The surface this nanobody covered on its target, a DUF2969 family protein from Enterococcus, had two parts: an exposed beta strand, and a neighbouring helix that mixed charged and hydrophobic side chains.

Target sequence: MAKKNKDIQVQIQDAQKQVNGKTIEVIQLVIGKKIIGELIPDGKNFQIFVDGNSLGAAKSLDDGIEAVIRNWNLHD

Starting nanobody: EVQLVESGGGLVQPGRSLTLSCAASGFTASENLVGWYRQAPGKQRELVAAILNGVTLYADSVKGRFTISRDNAKNSIYLQMNSLRPEDTALYYCAAWVRALDKNYWGQGTQVTVSS

The predicted pose of the binder on its target:
């Protein structure tokens, strides 16, 4: 009998954060109540953050989403 | 050549269901991030749902109503849309992030109109 992982459902949502008195838009990837990664628009790119650590920049939203999901799979 | 061809859009009443299909060619959908975006008139395009391996991702506005799935044998992606609302009215695009080519690809879109 094959043992399968339960399908994992991630929610993507827009949020706003105060950084040095400025409001910035952040795109959050969430499982349950836990934010597993954040993407911050920066010109044409998206800065990628996981657990407070930068993973660099993504050239598109989809590239950033993939990076967060792959990082989460490797460390969870 | 990478192609994405959407189908299944139409005019439906609120509360009804539709299934969108996307036939992919030129790459293997199961190995890449694939999903659905939508754009309503006068609004920016937004991500609706995506799938990578066994991980699915949904926008808050559609969680619990929409389900993304994939048929690897047909290299196709589906969006089951239940409990449709007028605010779901939009042009729906199939999209893929093809990692090996470092590029996003888009279909031409299929229109979904939810109206009495």
């Amino acid at each position: 009998m094959a043992k399968k992982n339960k399908d994992i459902q991630v929610q993507i949502q827009d949020a706003q954060k105060q950084v040095n008195g400025k409001t910035i838009e952040v795109i959050q990837l969430v499982i349950g109540k836990k934010i597993i990664g954040e993407l911050i628009p920066d010109g044409k790119n998206f800065q990628i953050f996981v657990d407070g650590n930068s993973l660099g920049a993504a050239k598109s939203l989809d590239d950033g989403i993939e990076a967060v999901i792959r990082n989460w799979n490797l460390h969870d | 050549e990478v192609q994405l061809v959407e189908s299944g859009g139409g005019l439906v009443q609120p509360g009804r269901s539709l299934t969108l299909s996307c036939a992919a060619s030129g790459f293997t959908a199961s190995e890449n991030l694939v999903g659905w975006y939508r754009q309503a008139p006068g609004k920016q395009r937004e991500l609706v749902a995506a799938i990578l391996n066994g991980v699915t991702l949904y926008a808050d506005s559609v969680k619990g109503r929409f389900t993304i799935s994939r048929d690897n044998a047909k290299n196709s992606i589906y969006l089951q849309m239940n409990s449709l609302r007028p605010e779901d009215t939009a042009l729906y695009y199939c999209a893929a992030w093809v990692r090996a080519l470092d590029k996003n690809y888009w279909g031409q879109g299929t229109q979904v109109t939810v109206s009495s």

Numbering is sequential along each chain and follows no antibody scheme. Every structure and outcome here was computed, with each verdict coming from a predicted interface rather than an experiment.

In the starting model, the binder's CDR2 paired backbone to backbone with the target strand at Ile8, Val10 and Ile12. CDR3 met the helix and the loop before it, alongside the binder's Leu33, Tyr37 and Leu52. Each step below was compared with the parent, meaning the best design up to that point.

Step 1, R99E in CDR3, was predicted to impair binding. The binder's Arg99 had formed a salt bridge with target Glu66 while lying against the like-charged Arg70. The variant could not be placed reliably, but repulsion from Glu66 was a plausible cause.

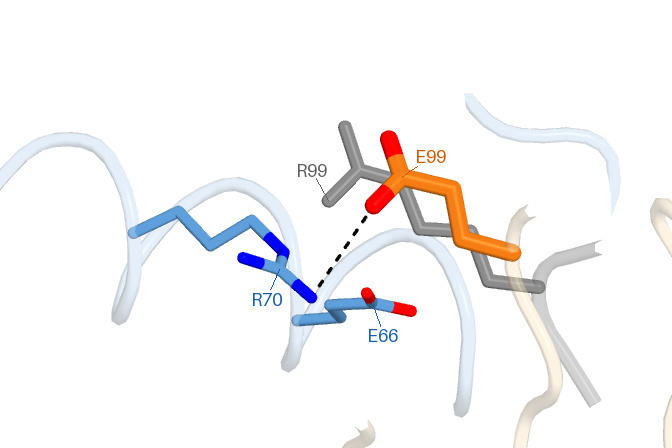
R99E beside target Glu66 and Arg70, with the old side chain in gray, the new one in orange and target residues in blue. These views use one predicted model apiece and draw its polar contacts as dashes; some don't hold up in repeat predictions, and the text doesn't count them.

Step 2, N104W in CDR3, ranked worse. Asn104 had hydrogen-bonded to target Ser60 and Asp62 at the start of the helix. No dependable complex emerged with tryptophan, which was probably too bulky to reproduce that polar fit.

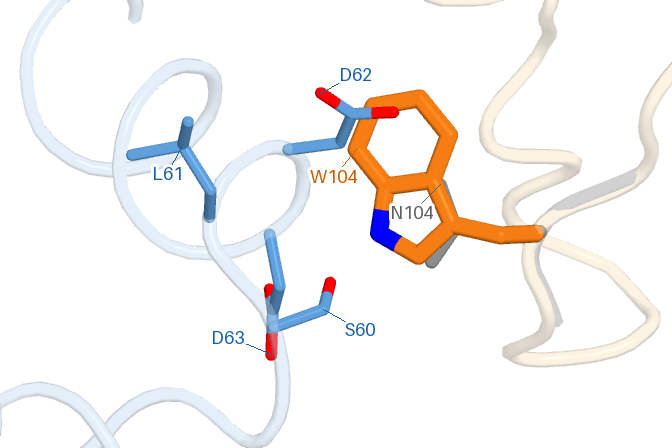
N104W laid onto the parent's pose, near target Ser60, Leu61, Asp62 and Asp63.

With Y58F in CDR2, step 3 came out behind in the prediction. Tyr58 had rested against target Gln9 and made backbone hydrogen bonds with Val10 and Ile12. Removing just the hydroxyl left the binding mode uncertain, which those contacts did not explain.

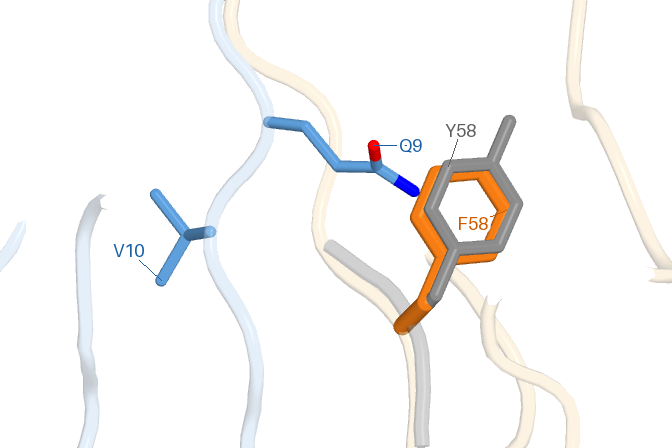
Y58F with target Gln9 and Val10.

The swap in step 4, L52W in CDR2, was predicted to be damaging. Leu52 had sat against Glu66 and Ile69 on the target helix. The variant had no clear placement, perhaps because an indole needed more room than the helix face allowed.

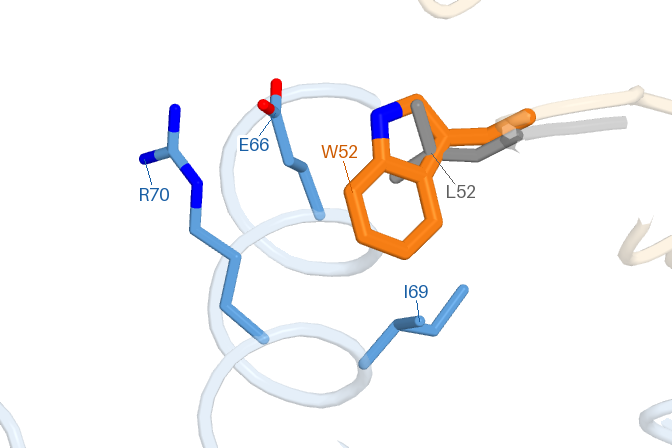
L52W with target Glu66, Ile69 and Arg70.

Step 5 combined L33R, N53F and D102G, and was expected to give a weaker binder. In the parent, CDR1 Leu33 contacted target Asp62 and Ile65, CDR3 Asp102 formed a salt bridge with target Lys59, and CDR2 Asn53 had no consistent partner. The new arrangement was unreliable. A charge beside Ile65 or the missing salt bridge could have mattered, but the swaps could not be judged separately.

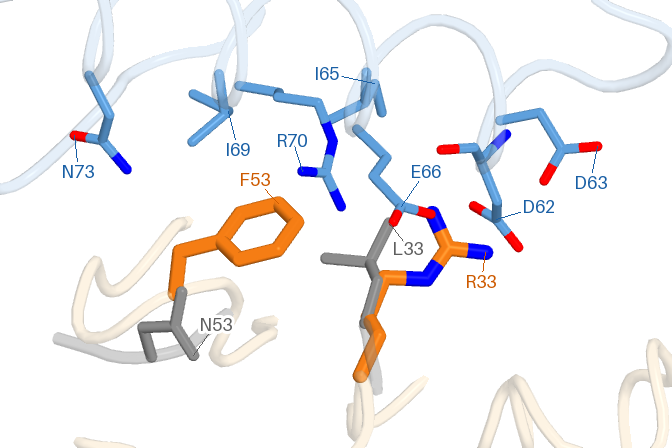
L33R and N53F near target residues including Asp62, Ile65, Glu66 and Ile69.

G54A, T56F and Y58K, made together in step 6, ranked worse. All three positions lay in the CDR2 stretch whose backbone bonded to target Ile8, Val10 and Ile12. The changes may have disturbed that pairing, though the model was too uncertain to show how.

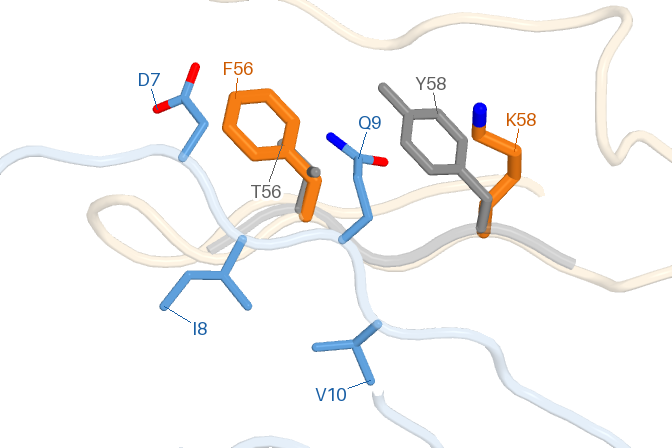
T56F and Y58K along target Asp7 to Val10.

Step 7, A59F in CDR2, was predicted to improve binding. Ala59 had only grazed target Ile12, whereas phenylalanine lay against both Ile12 and Asp14. The binder's Asp60 also gained a backbone hydrogen bond with Ile12, while its Leu57 lost contact with target Leu29. The ring seemed to cover surface that a methyl group could not reach, helping extend the strand pairing. This variant became the parent.

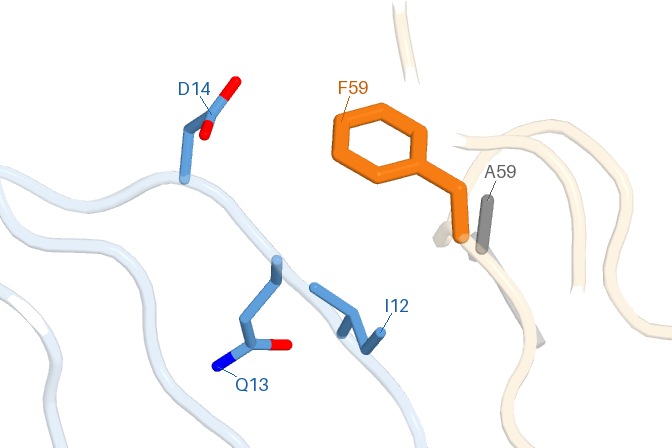
A59F with target Ile12, Gln13 and Asp14.

Step 8 brought together G54N, F59A and W97Y, and came out behind in the prediction. Asn54 hydrogen-bonded to the target backbone at Lys6 and Ile8, but the return to Ala59 gave up the phenylalanine's packing. In CDR3, Tyr97 kept contact with target Asp63 and Glu66, losing tryptophan's reach to Lys59 and Asp62 and its hydrogen bond to Glu66. Elsewhere, the binder's Leu57 picked up target Leu29 and Ile65, and its Asp102 came near the like-charged target Asp63. The losses apparently outweighed the gains.

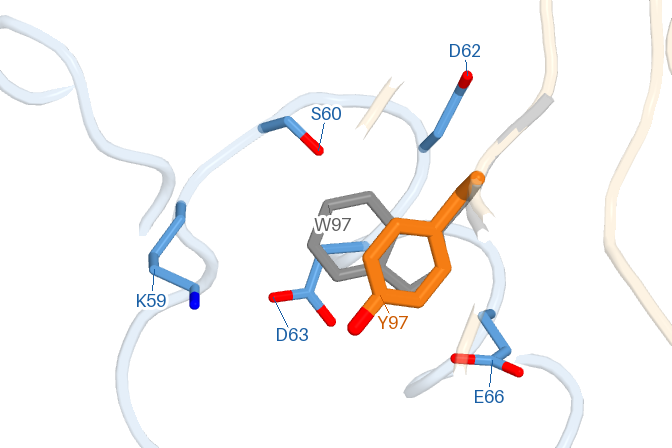
W97Y with target Lys59, Asp62, Asp63 and Glu66.

In step 9, L33N, T56Y and D102S were predicted to be severely damaging. The swaps removed the leucine that met target Ile65 and the charge that paired with target Lys59, and put a large ring on the strand-pairing segment. Without a trustworthy structure, no single cause could be picked out.

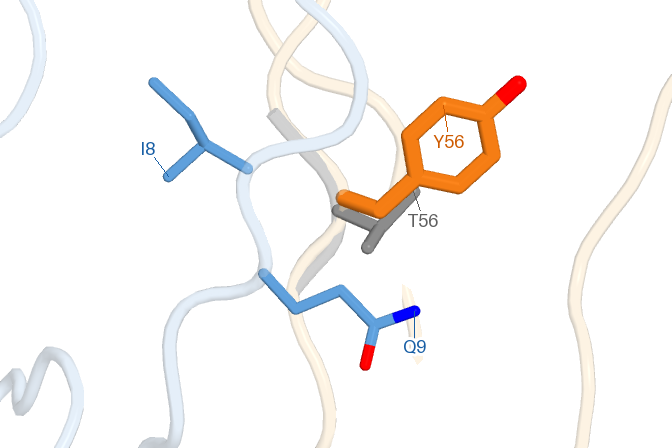
T56Y with target Ile8 and Gln9.

V55A, R99T and D102N made up step 10, which ranked far worse. The parent's Val55 touched target Val10 and Ile69, bridging strand and helix, and its Asp102 paired with target Lys59. Its Arg99 now merely sat near target Arg70. The variant found no convincing position, possibly because it gave up hydrophobic bulk and a salt bridge at once.

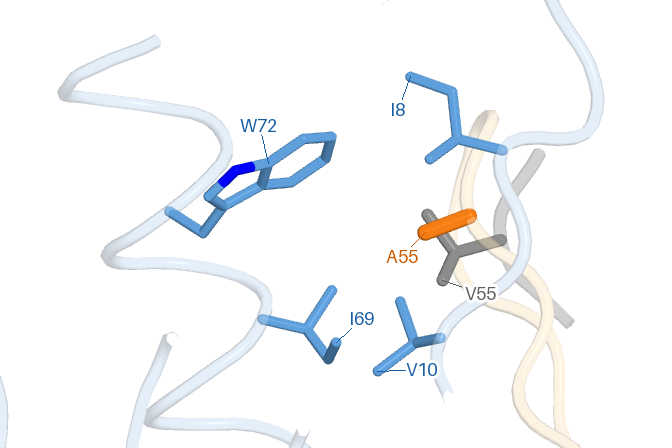
V55A with target Ile8, Val10, Ile69 and Trp72.

Step 11, L57V in CDR2, was predicted to be tolerated, ranking about level with the parent. Valine kept leucine's contacts with target Val10 and Ile12 but fell short of Ile69, suggesting that the strand contacts mattered more. The swap was not carried forward.

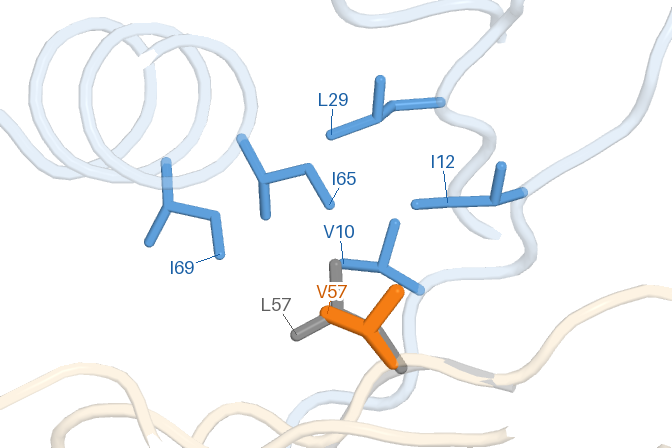
L57V among target Val10, Ile12, Leu29, Ile65 and Ile69.

G54N alone, in step 12, came out ahead in the prediction. Gly54 had only brushed target Lys6, Asp7 and Ile8. Asparagine hydrogen-bonded to the backbone of Lys6 and paired its own backbone with Ile8, probably securing that end of the strand. This suggested that the other two swaps had caused the setback in step 8. Asn54 joined Phe59 in the parent.

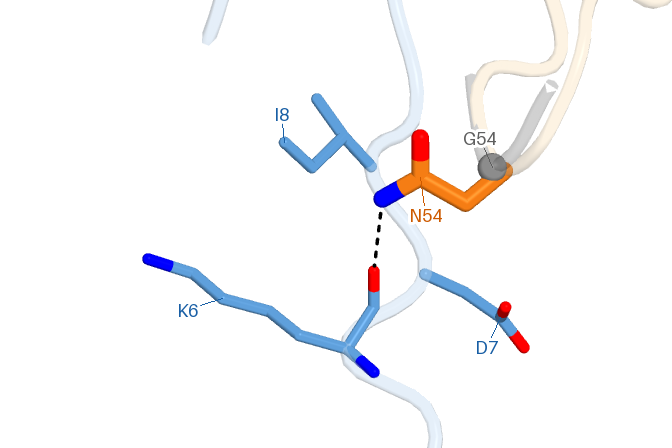
G54N with target Lys6, Asp7 and Ile8.

Step 13, L57N, was expected to yield a much weaker binder. In this parent, Leu57 nestled among target Val10, Ile12, Ile65 and Ile69. The variant could not be positioned with confidence. Since the smaller valine had been tolerated, the likely problem was burying a polar amide in a greasy groove.

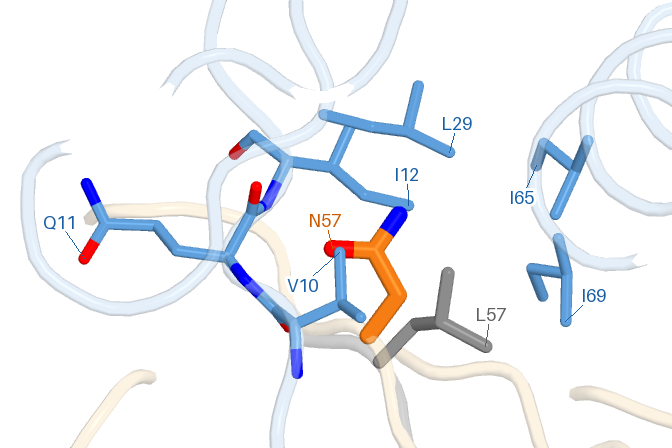
L57N laid onto the parent's pose, near target Val10, Ile12, Ile65 and Ile69.

In step 14, T56L was predicted to be advantageous. Leucine preserved threonine's backbone hydrogen bonds with target Ile8 and Val10 and added packing against Asp7, so its longer side chain may have supplied useful coverage. The aromatics tried here earlier had come with other swaps and offered no clean comparison. Leu56 was kept.

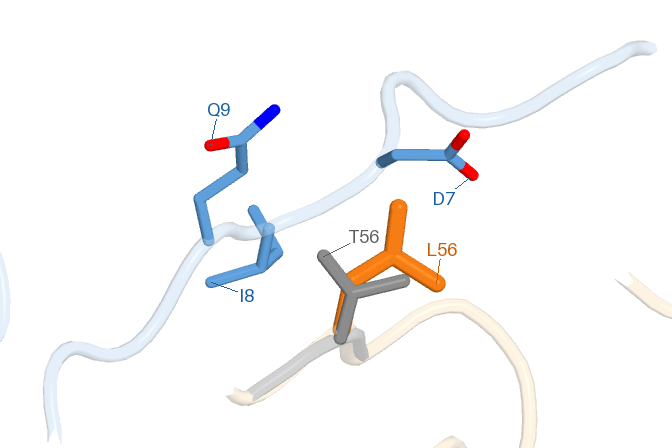
T56L with target Asp7, Ile8 and Gln9.

Step 15, Y58Q, was predicted to impair binding sharply. Glutamine retained the backbone bonds to target Val10 and Ile12 and even added hydrogen bonds to Gln9 and Gln11. However, the binder's Leu33, Tyr37 and Leu47 lost their packing against target Ile65, Leu61 and Ile12, respectively. Tyrosine may have helped seat the wider interface, and given the phenylalanine result, a ring alone seemed insufficient.

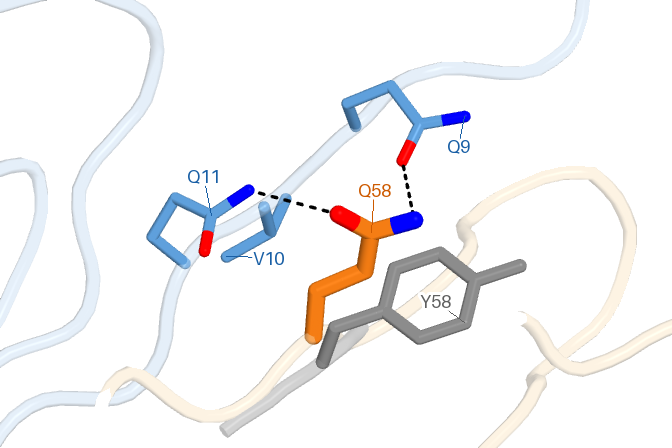
Y58Q with target Gln9, Val10 and Gln11.

Step 16 repeated L57V on the updated parent and ranked about the same. Valine again held on to target Val10 and Ile12 while letting go of Ile69, and the parent kept its leucine.

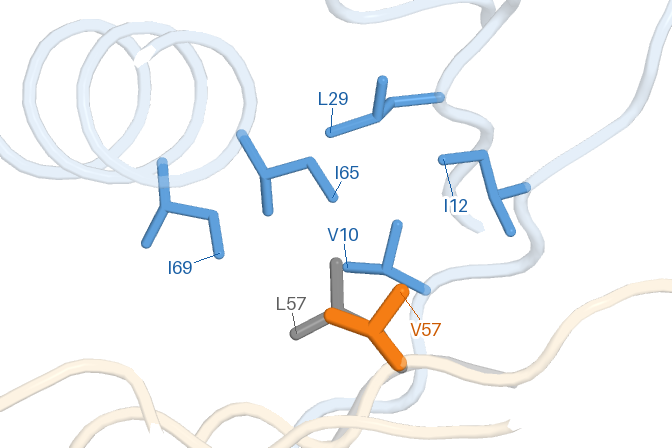
L57V in the updated parent, with target Val10, Ile12 and Ile69.

N53G, L57V and K103E, combined in step 17, ranked better. Val57 made the same strand contacts as before, and binder positions 53 and 103 had no stable target partner with either residue. The binder's Asp102 did gain a backbone hydrogen bond to target Lys59. Glu103 might have suited that lysine's positive charge, or Gly53 might have eased the CDR2 turn, but no swap could be credited individually. All three were carried forward.

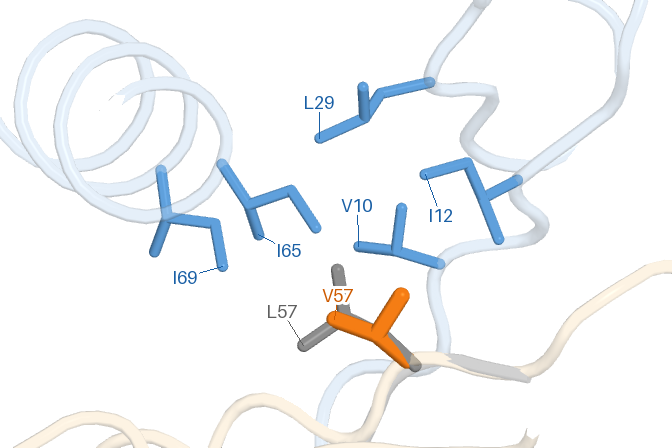
L57V from the combined variant, with target Val10, Ile12 and Ile69.

The best design overall therefore carried N53G, G54N, T56L, L57V, A59F and K103E. It ranked far better than the start, and its interface was predicted with confidence.

Final nanobody: EVQLVESGGGLVQPGRSLTLSCAASGFTASENLVGWYRQAPGKQRELVAAILGNVLVYFDSVKGRFTISRDNAKNSIYLQMNSLRPEDTALYYCAAWVRALDENYWGQGTQVTVSS

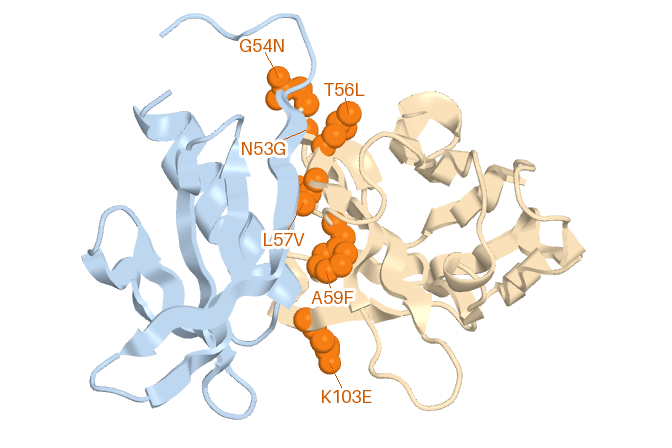
The whole final complex, with the target in pale blue, the binder in pale orange and side chains that differ from the start as orange spheres.

For this target, the predictions favored a binder whose residues 54 to 60 ran along the exposed strand, backbone to backbone. That stretch did best with asparagine at 54 to reach the target backbone, leucine at 56 against target Asp7, tyrosine at 58, and phenylalanine at 59 over target Ile12 and Asp14. Position 57 needed a hydrophobic side chain, with leucine and valine about equal.

On the helix side, the favored design retained hydrophobic packing from its Leu33, Leu52, Val55 and Trp97, and hydrogen bonds from its Tyr37 and Asn104 to target Asp62. Its Arg99 and Asp102 supplied opposite charges for target Glu66 and Lys59. Several of these positions were never varied alone, so their importance rested mainly on the modelled contacts.

The predictions argued against tryptophan at binder position 52 or 104, an acid at 99, a polar residue at 57, and replacing Tyr58, even when the replacement offered extra hydrogen bonds.